# Computed variants of a nanobody against ATP synthase subunit s

## Target and starting design

The starting design was a nanobody of 117 residues, and the model could not place it on its target with confidence, so no starting interface can be described. The target was the mitochondrial ATP synthase subunit s, part of the enzyme that makes most of the cell's ATP. Structures and outcomes alike are computed predictions, and no experiment has yet tested any of them. Residues are numbered sequentially along each chain shown, not by an antibody scheme.

Target sequence: MMLFGKISQQLCGLKKLPWSRDSRYFWGWLNAVFNKVDHDRIRDVGPDRAASEWLLRCGAMVRYHGQQRWQKDYNHLPTGPLDKYKIQAIDATDSCIMSIGFDHMEGLQYVEKIRLCKCHYIEDGCLERLSQLENLQKSMLEMEIISCGNVTDKGIIALHHFRNLKYLFLSDLPGVKEKEKIVQAFKTSLPSLELKLDLK

Starting design: QVQLQESGGGLVQPGGSLRLSCAASGSSVSDYVIGWYRQAPGKQRELVAAILTSGIPLYADSVKGRFTISRDNAKNTVYLQMNSLKPEDTAVYYCTAADEDTLALYWGQGTQVTVSS

Predicted starting complex, target first:
């Protein structure tokens, strides 16, 4: 049993609930605390370890360069040399990550793949923030965005700043309305990109 | 159903200390995420600290480093140790218990903390 696993699962499942305003505020505050950046922690353990801790406590998984296994158990994060584990891939499926947590991404140099699936707190501002991070603009190769109801055309278009992006998969995004305009924008900005759309 | 009773409030000078207690009955305090809210006159309530069922403490930025939340399971009580108190800490402090399974909140009656010279 993970210290954060049960709580993070409940936070990720928060939707339209009949709770009082105070109940929604309490649990929203807790989620904000789970996402909050601790700059002292980043200094002490480096950006990759700090981001791994953030992602896993929010229900996401990471995979490090040179490894095939996904890390999804917070208590079994590697204990070896602090700077030896560099995040290559992030799978945030069913996680409660939100915009204030994305400052954790600023120091990550080697992230190549991000999957956002059923991430109810992810919205255009999150994608816009990611796209402005120069390290990610250089390192990102593949991205998938699936069933993220608060993502719109605006957030998707921002991803053109990932100048090395080779693959983008978009599926089940009810906030995306102008898919032909998106296709045309990426043909102009990222002509080598394999854009795969599964939009209704 | 858990019932909560706060105590330990009072008048204190700036820079002083107080310890608030939140005594639980009807259920074990360790079964809940316990939070401390405060409400100053004319202001909205704000959560300042919480302790998870696992015992991990969490704090709002406004009190981090000055407040410490702790739990004594034997006394079925959660404490909020408040150090380096400032006039802006003046408020009614409420203890809450949050059920991880139902997500429901249960409230105490509040205890007044006044920080004044």
């Amino acid at each position: 049993m993970m210290l954060f696993g049960k709580i993070s699962q409940q936070l990720c499942g928060l939707k339209k609930l009949p709770w009082s305003r105070d109940s929604r505020y309490f649990w929203g505050w807790l989620n904000a605390v789970f996402n909050k950046v601790d700059h002292d922690r980043i200094r002490d353990v480096g950006p990759d370890r700090a981001a791994s801790e953030w992602l896993l406590r929010c229900g996401a998984m990471v995979r490090y360069h040179g490894q095939q296994r996904w890390q999804k158990d917070y208590n079994h994060l590697p204990t070896g040399p602090l700077d030896k584990y560099k995040i290559q891939a992030i799978d945030a499926t069913d996680s409660c990550i939100m915009s204030i947590g994305f400052d954790h991404m600023e120091g990550l140099q080697y992230v190549e793949k991000i999957r956002l699936c059923k991430c109810h707190y992810i919205e255009d501002g999150c994608l816009e923030r990611l796209s402005q991070l120069e390290n990610l603009q250089k390192s990102m190769l593949e991205m998938e965005i699936i069933s993220c109801g608060n993502v719109t055309d605006k957030g998707i278009i921002a991803l053109h700043h990932f100048r090395n992006l080779k693959y983008l998969f978009l599926s089940d995004l009810p906030g995306v309305k102008e898919k032909e305009k998106i296709v045309q924008a990426f043909k102009t900005s990222l002509p080598s990109l394999e854009l795969k759309l599964d939009l209704k | 159903q858990v019932q909560l009773q706060e105590s330990g409030g009072g008048l204190v000078q700036p820079g002083g200390s107080l310890r608030l207690s939140c005594a639980a009955s009807g259920s074990s305090v360790s079964d809940y995420v316990i939070g401390w809210y405060r409400q100053a006159p004319g202001k909205q309530r704000e959560l300042v600290a919480a302790i998870l069922t696992s015992g991990i403490p969490l704090y709002a930025d406004s009190v981090k480093g000055r407040f410490t939340i702790s739990r004594d399971n034997a006394k079925n009580t959660v404490y909020l140790q408040m150090n380096s108190l400032k006039p802006e800490d003046t408020a009614v402090y409420y203890c809450t218990a949050a059920d991880e399974d139902t997500l429901a909140l249960y409230w105490g009656q509040g205890t007044q903390v006044t920080v004044s010279s």

Each variant below was compared with the working design, meaning the best one up to that point.

## I56M

The first variant changed I56, in the binder's CDR2, to methionine. It was more likely to bind than the starting design, by the model, and became the working design. I56 had no reliable contacts to compare, but M56 packed against the target's L3 and F4. A long, flexible, greasy side chain plausibly suits that hydrophobic patch.

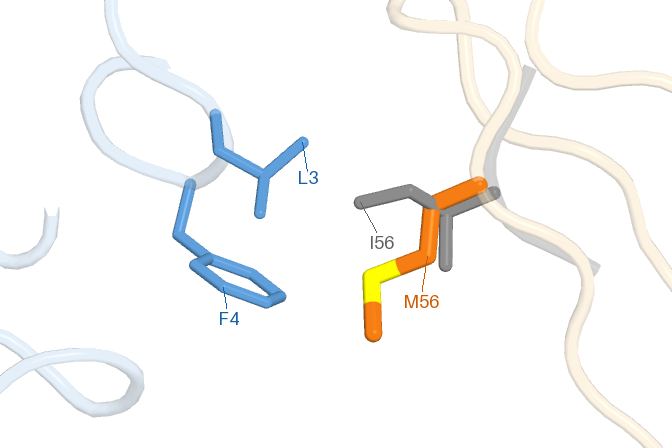
Close-up of I56M beside target residues L3 and F4, with the old side chain in gray, the new one in orange and the target's residues in blue. Dashes in these pictures mark polar contacts in a single prediction; a bond that most other predictions lack is treated as absent in the text.

## M56E

This variant changed the same CDR2 residue, M56, to glutamate. The model rated it less likely to bind, and M56 stayed. Methionine had been resting on the target's L3 and F4, whereas the glutamate variant had no trustworthy placement. The likely reason is that a negative charge is poorly matched to two hydrophobic side chains.

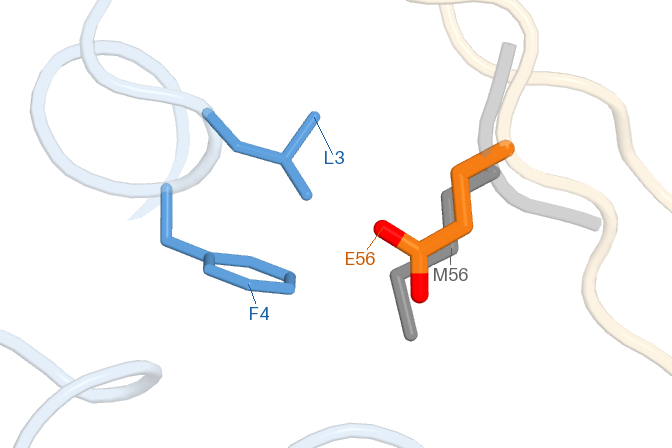
Close-up of M56E beside target residues L3 and F4.

## A50G

A50, at the start of CDR2, was changed to glycine. By the model, the variant was less likely to bind than the working design, which was kept. A50 had packed its small methyl group against the target's W29. Glycine has no side chain to offer that tryptophan, which may explain the drop, although the variant's own position was too uncertain to show what replaced the contact.

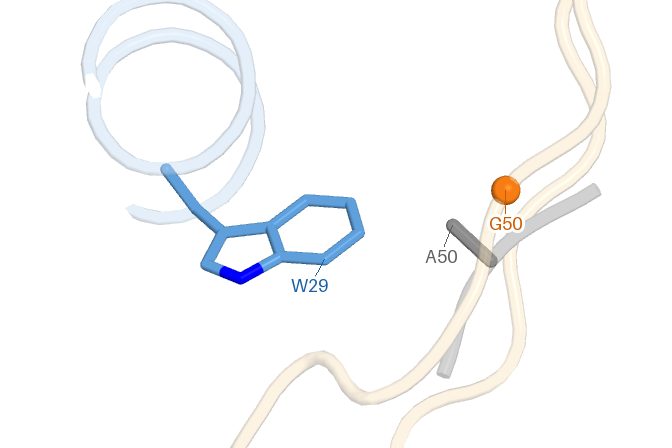
Close-up of A50G beside target residue W29.

## L103G

L103, in CDR3, was changed to glycine. This variant was more likely to bind, by the model, and it became the working design. L103 had packed on the target's Q10, L17, W19 and W27, and glycine gave all of that up. What remained were the hydrogen bonds from the residue's backbone to S23 and W27. Elsewhere, the binder's E100 came to rest on K6, while M56 let go of L3. The contacts alone do not account for the gain; one inference is that the leucine's bulk was not needed here.

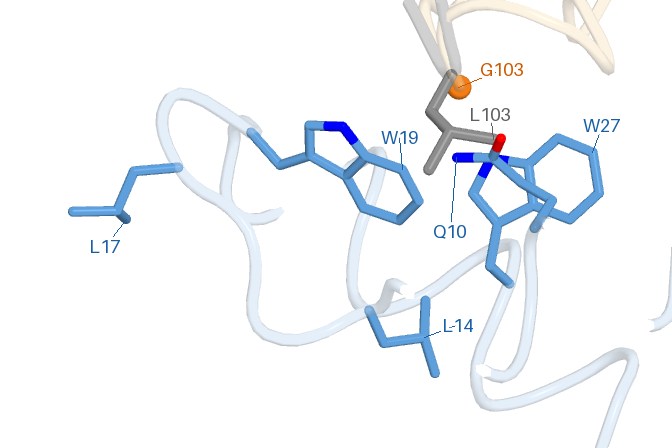
Close-up of L103G beside target residues Q10, L14, L17, W19 and W27.

## L105F

L105, also in CDR3, was changed to phenylalanine. The variant was much less likely to bind, by the model, and was set aside. L105 had packed on the target's D22, S23 and F26; with phenylalanine, the model no longer settled on a reliable arrangement. The larger ring may be too big for this spot, though without a dependable pose that remains a guess.

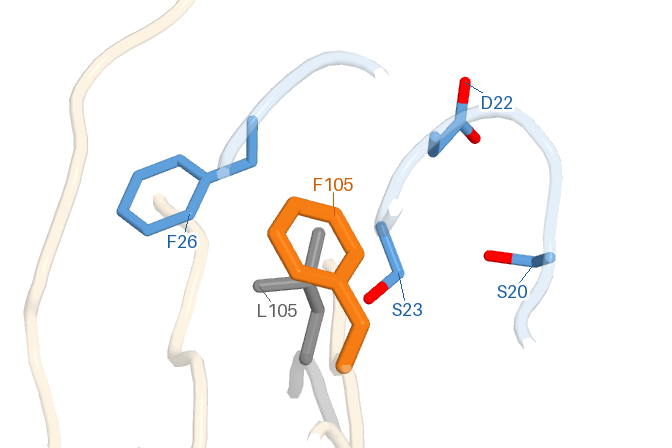
Close-up of L105F beside target residues S20, D22, S23 and F26.

## S54M + L58F

Two CDR2 changes were made together: S54 to methionine and L58 to phenylalanine. The pair was more likely to bind, by the model, and was carried forward. S54 had touched only the target's L3, while M54 covered both L3 and F4. F58 kept L58's packing on V33 and F34 but lost its contacts with W29 and L30. The binder's K64 also formed a salt bridge with D38. Added hydrophobic surface probably helped, but the two changes were never separated, so neither can claim the gain.

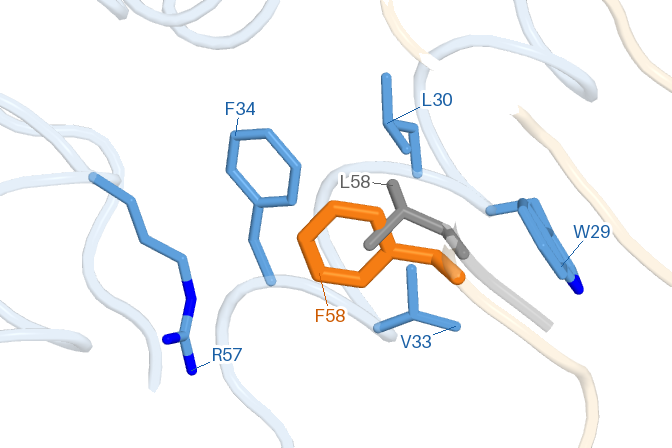
Close-up of L58F beside target residues W29, L30, V33, F34 and R57.

## A50S + Y59S

Here A50 and Y59, both in CDR2, were changed to serine. The model judged the variant less likely to bind, and the working design stood. S50 still packed on the target's W29. Y59 had made only marginal contact with W29 and V33, and S59 made none that lasted. Farther off, the binder's V33 gained packing on the target's I7, but Y37 lost F26 and K64 lost its salt bridge with D38. Those losses fit the weaker prediction, but do not show which serine was responsible.

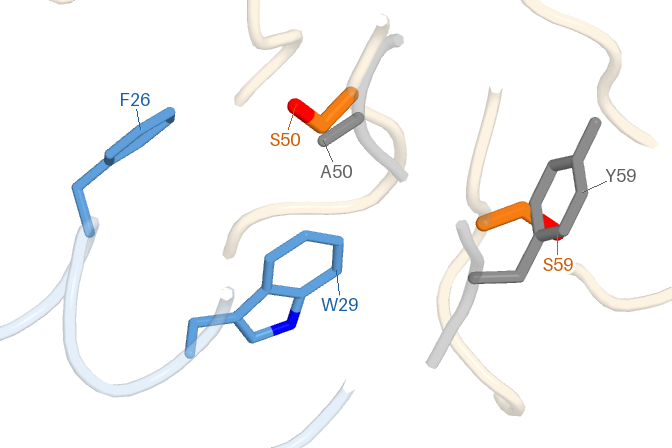
Close-up of A50S and Y59S beside target residues F26 and W29.

## L105I

L105 in CDR3 was changed to isoleucine. By the model, this variant was about as likely to bind as the working design, so it was not adopted. I105 held on to the target's S23 and F26 and gave up only the packing on D22. Leucine and isoleucine are equally greasy and the same size, which would explain why the swap mattered so little.

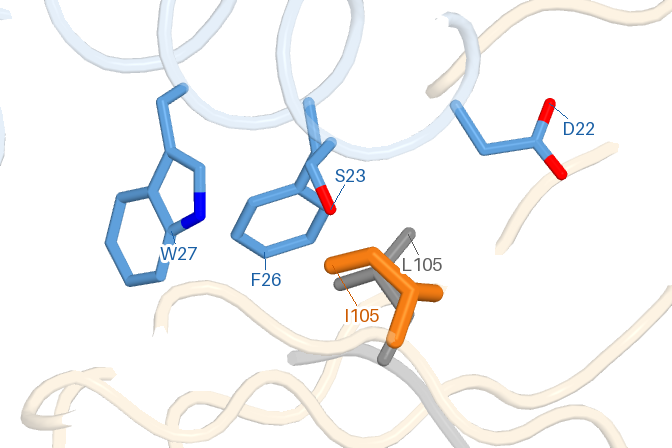
Close-up of L105I beside target residues D22, S23, F26 and W27.

## L105F in the S54M + L58F background

Phenylalanine was placed at position 105 again, now in the updated working design. Once more the variant was much less likely to bind, by the model, and it was dropped. This time the pose was clear, and F105 packed on the same target residues as leucine: D22, S23 and F26. W107 of the binder even gained a hydrogen bond to D22. Against that, L47 lost its packing on Y25, and the backbone of G103 lost its hydrogen bond to W27. The extra bulk may have disturbed these neighbors, but such modest shifts do not fully explain so large a drop.

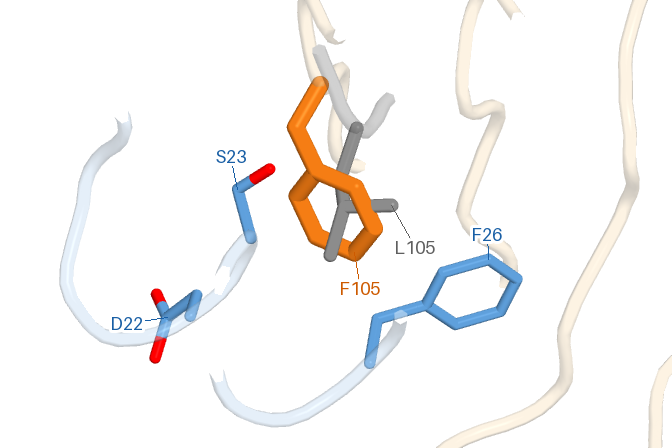
Close-up of L105F in the updated design, beside target residues D22, S23 and F26.

## L52Y

L52, in CDR2, was changed to tyrosine. The result was a variant much less likely to bind, by the model, so leucine was retained. L52 had sat among the target's F4, I7, L30 and F34, an entirely hydrophobic set. The tyrosine variant had no dependable pose. Tyrosine is larger and carries a polar hydroxyl, either of which could be unwelcome in such surroundings.

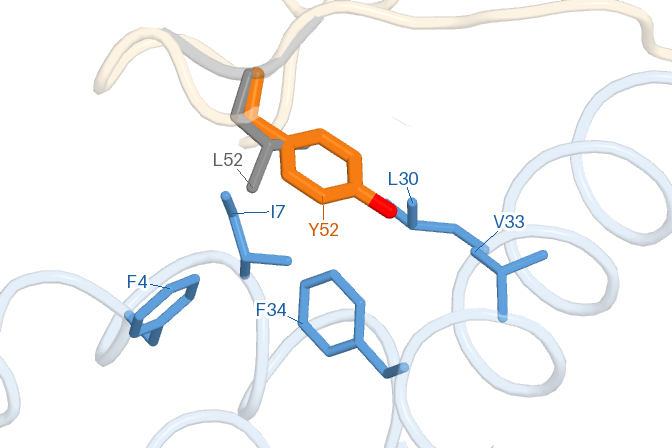
Close-up of L52Y, laid onto the earlier design's pose, beside target residues F4, I7, L30, V33 and F34.

## A104S + L105H

Two neighbors in CDR3 were changed together, A104 to serine and L105 to histidine. The pair was much less likely to bind, by the model, and the working design was unchanged. H105 kept the target's F26 but lost D22 and S23. A104 had only grazed S23, and S104 made no lasting contact. A new hydrogen bond from L47's backbone to W29 did not make up for this. Histidine's polarity may suit F26 poorly, though the companion change leaves the cause open.

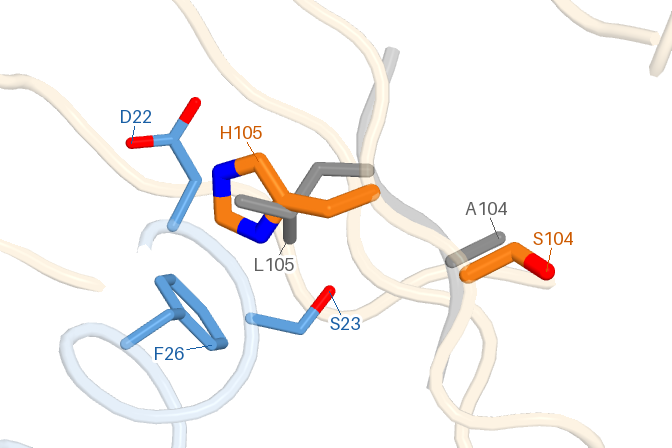
Close-up of L105H and A104S beside target residues D22, S23 and F26.

## M54F + E100V

M54 in CDR2 was changed to phenylalanine, and E100 in CDR3 to valine. Together they made a variant more likely to bind, by the model, and it became the working design. F54 packed on the target's L3 and F4, just as M54 had. V100 kept the packing on K6 but lost I7 and a backbone hydrogen bond to Q10. Elsewhere, the binder's V33 gained I7 and D61 gained K36. An aromatic ring may sit well against F4, but the contacts do not settle which change helped.

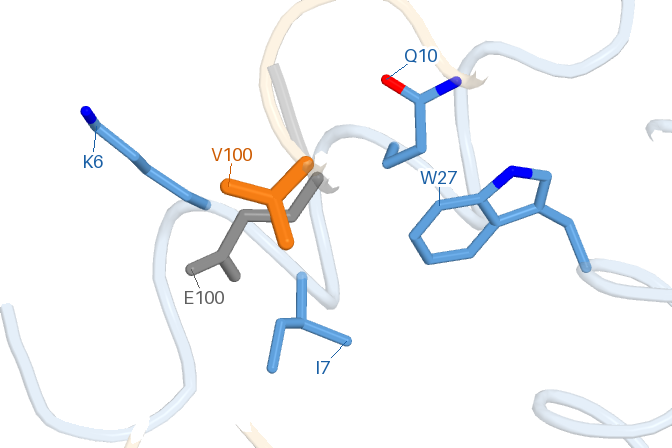
Close-up of E100V beside target residues K6, I7, Q10 and W27.

## L105F in the M54F + E100V background

Position 105 received phenylalanine a third time, in the newest working design. The variant was again much less likely to bind, by the model, and leucine was kept. F105 still packed on the target's D22, S23 and F26, and the binder's D101 gained packing on K6. L47, however, lost both its packing on Y25 and its backbone hydrogen bond there, and D61 no longer packed on K36. As before, excess size is the simplest inference.

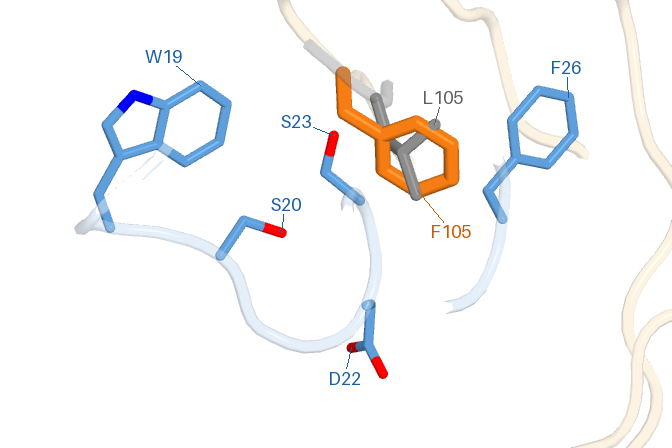
Close-up of L105F in the newest design, beside target residues W19, S20, D22, S23 and F26.

## T96Y

T96, which leads into CDR3, was changed to tyrosine. It was less likely to bind, by the model, and was not carried forward. T96 had scarcely met the target's F26, while Y96 packed on it fully. R45 also gained packing and a backbone hydrogen bond to Y25. In exchange, Y37 lost Y25, L47 lost its backbone hydrogen bond to Y25, and M56 lost Y74. The large new side chain may have gained its own contact at its neighbors' expense.

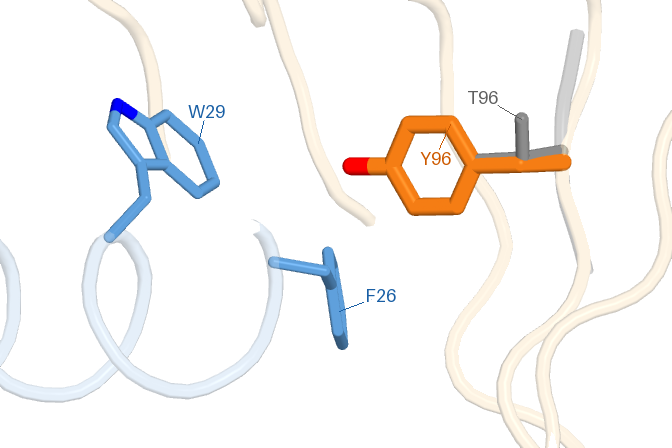
Close-up of T96Y beside target residues F26 and W29.

## F54L + T96I

The last variant changed F54 in CDR2 to leucine and T96 to isoleucine. It was much less likely to bind, by the model, and the working design stayed in place. L54 kept the target's L3 but lost F4, while I96 gained packing on F26. Losing the aromatic ring beside F4 may have cost something, but the two changes were not tested apart.

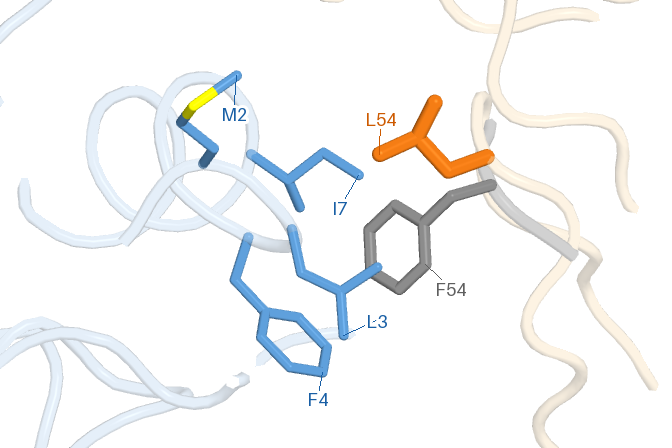
Close-up of F54L beside target residues M2, L3, F4 and I7.

## The final design

The best design overall was the one reached with M54F + E100V. It differs from the start by S54F, I56M, L58F, E100V and L103G, and was far more likely to bind than the starting design, by the model, with a confidently predicted interface.

Final design: QVQLQESGGGLVQPGGSLRLSCAASGSSVSDYVIGWYRQAPGKQRELVAAILTFGMPFYADSVKGRFTISRDNAKNTVYLQMNSLKPEDTAVYYCTAADVDTGALYWGQGTQVTVSS

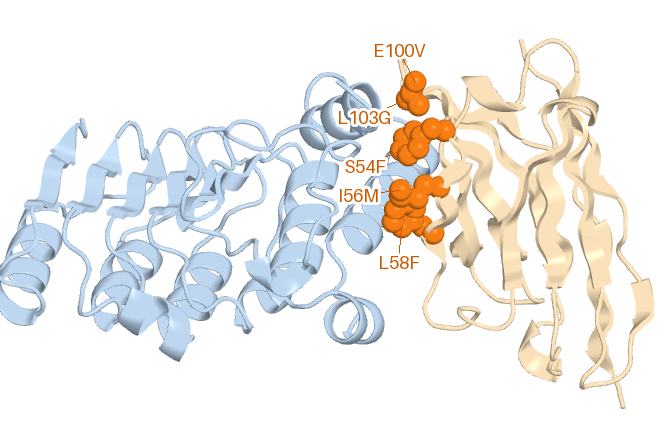
The whole final complex, with the target in pale blue, the binder in pale orange and the side chains that differ from the start as orange spheres.

## What this target wants from a binder

The predictions favor a hydrophobic CDR2 laid over the target's greasy helix face. L52 belongs among F4, I7, L30 and F34, and tyrosine there was strongly disfavored. Position 56 favored methionine over isoleucine or glutamate, near F4. Phenylalanine at 54 and 58 is part of the best design, but both arrived in pairs, so their separate worth is unproven. At position 50, small alanine against W29 is the safe choice: glycine did worse alone, and serine did worse alongside Y59S.

In CDR3, position 105 wants a mid-sized aliphatic side chain against D22, S23 and F26. Leucine and isoleucine were nearly equivalent, phenylalanine failed in every background by the model's estimate, and histidine did poorly in a pair. Glycine suits position 103, where the backbone bonds to S23 and W27. Valine at 100, beside K6, came with M54F and keeps that doubt. Larger side chains at 96 are best avoided: tyrosine was disfavored alone, isoleucine only in combination.

Around this core, the final model pairs opposite charges: the binder's R45 with D22, D61 with K36, K64 with D38 and D101 with K6. None of these binder residues was varied, so keeping them is a sensible precaution, not a tested rule. The broader lesson is that added contact at one residue did not guarantee a better prediction when neighboring contacts were lost.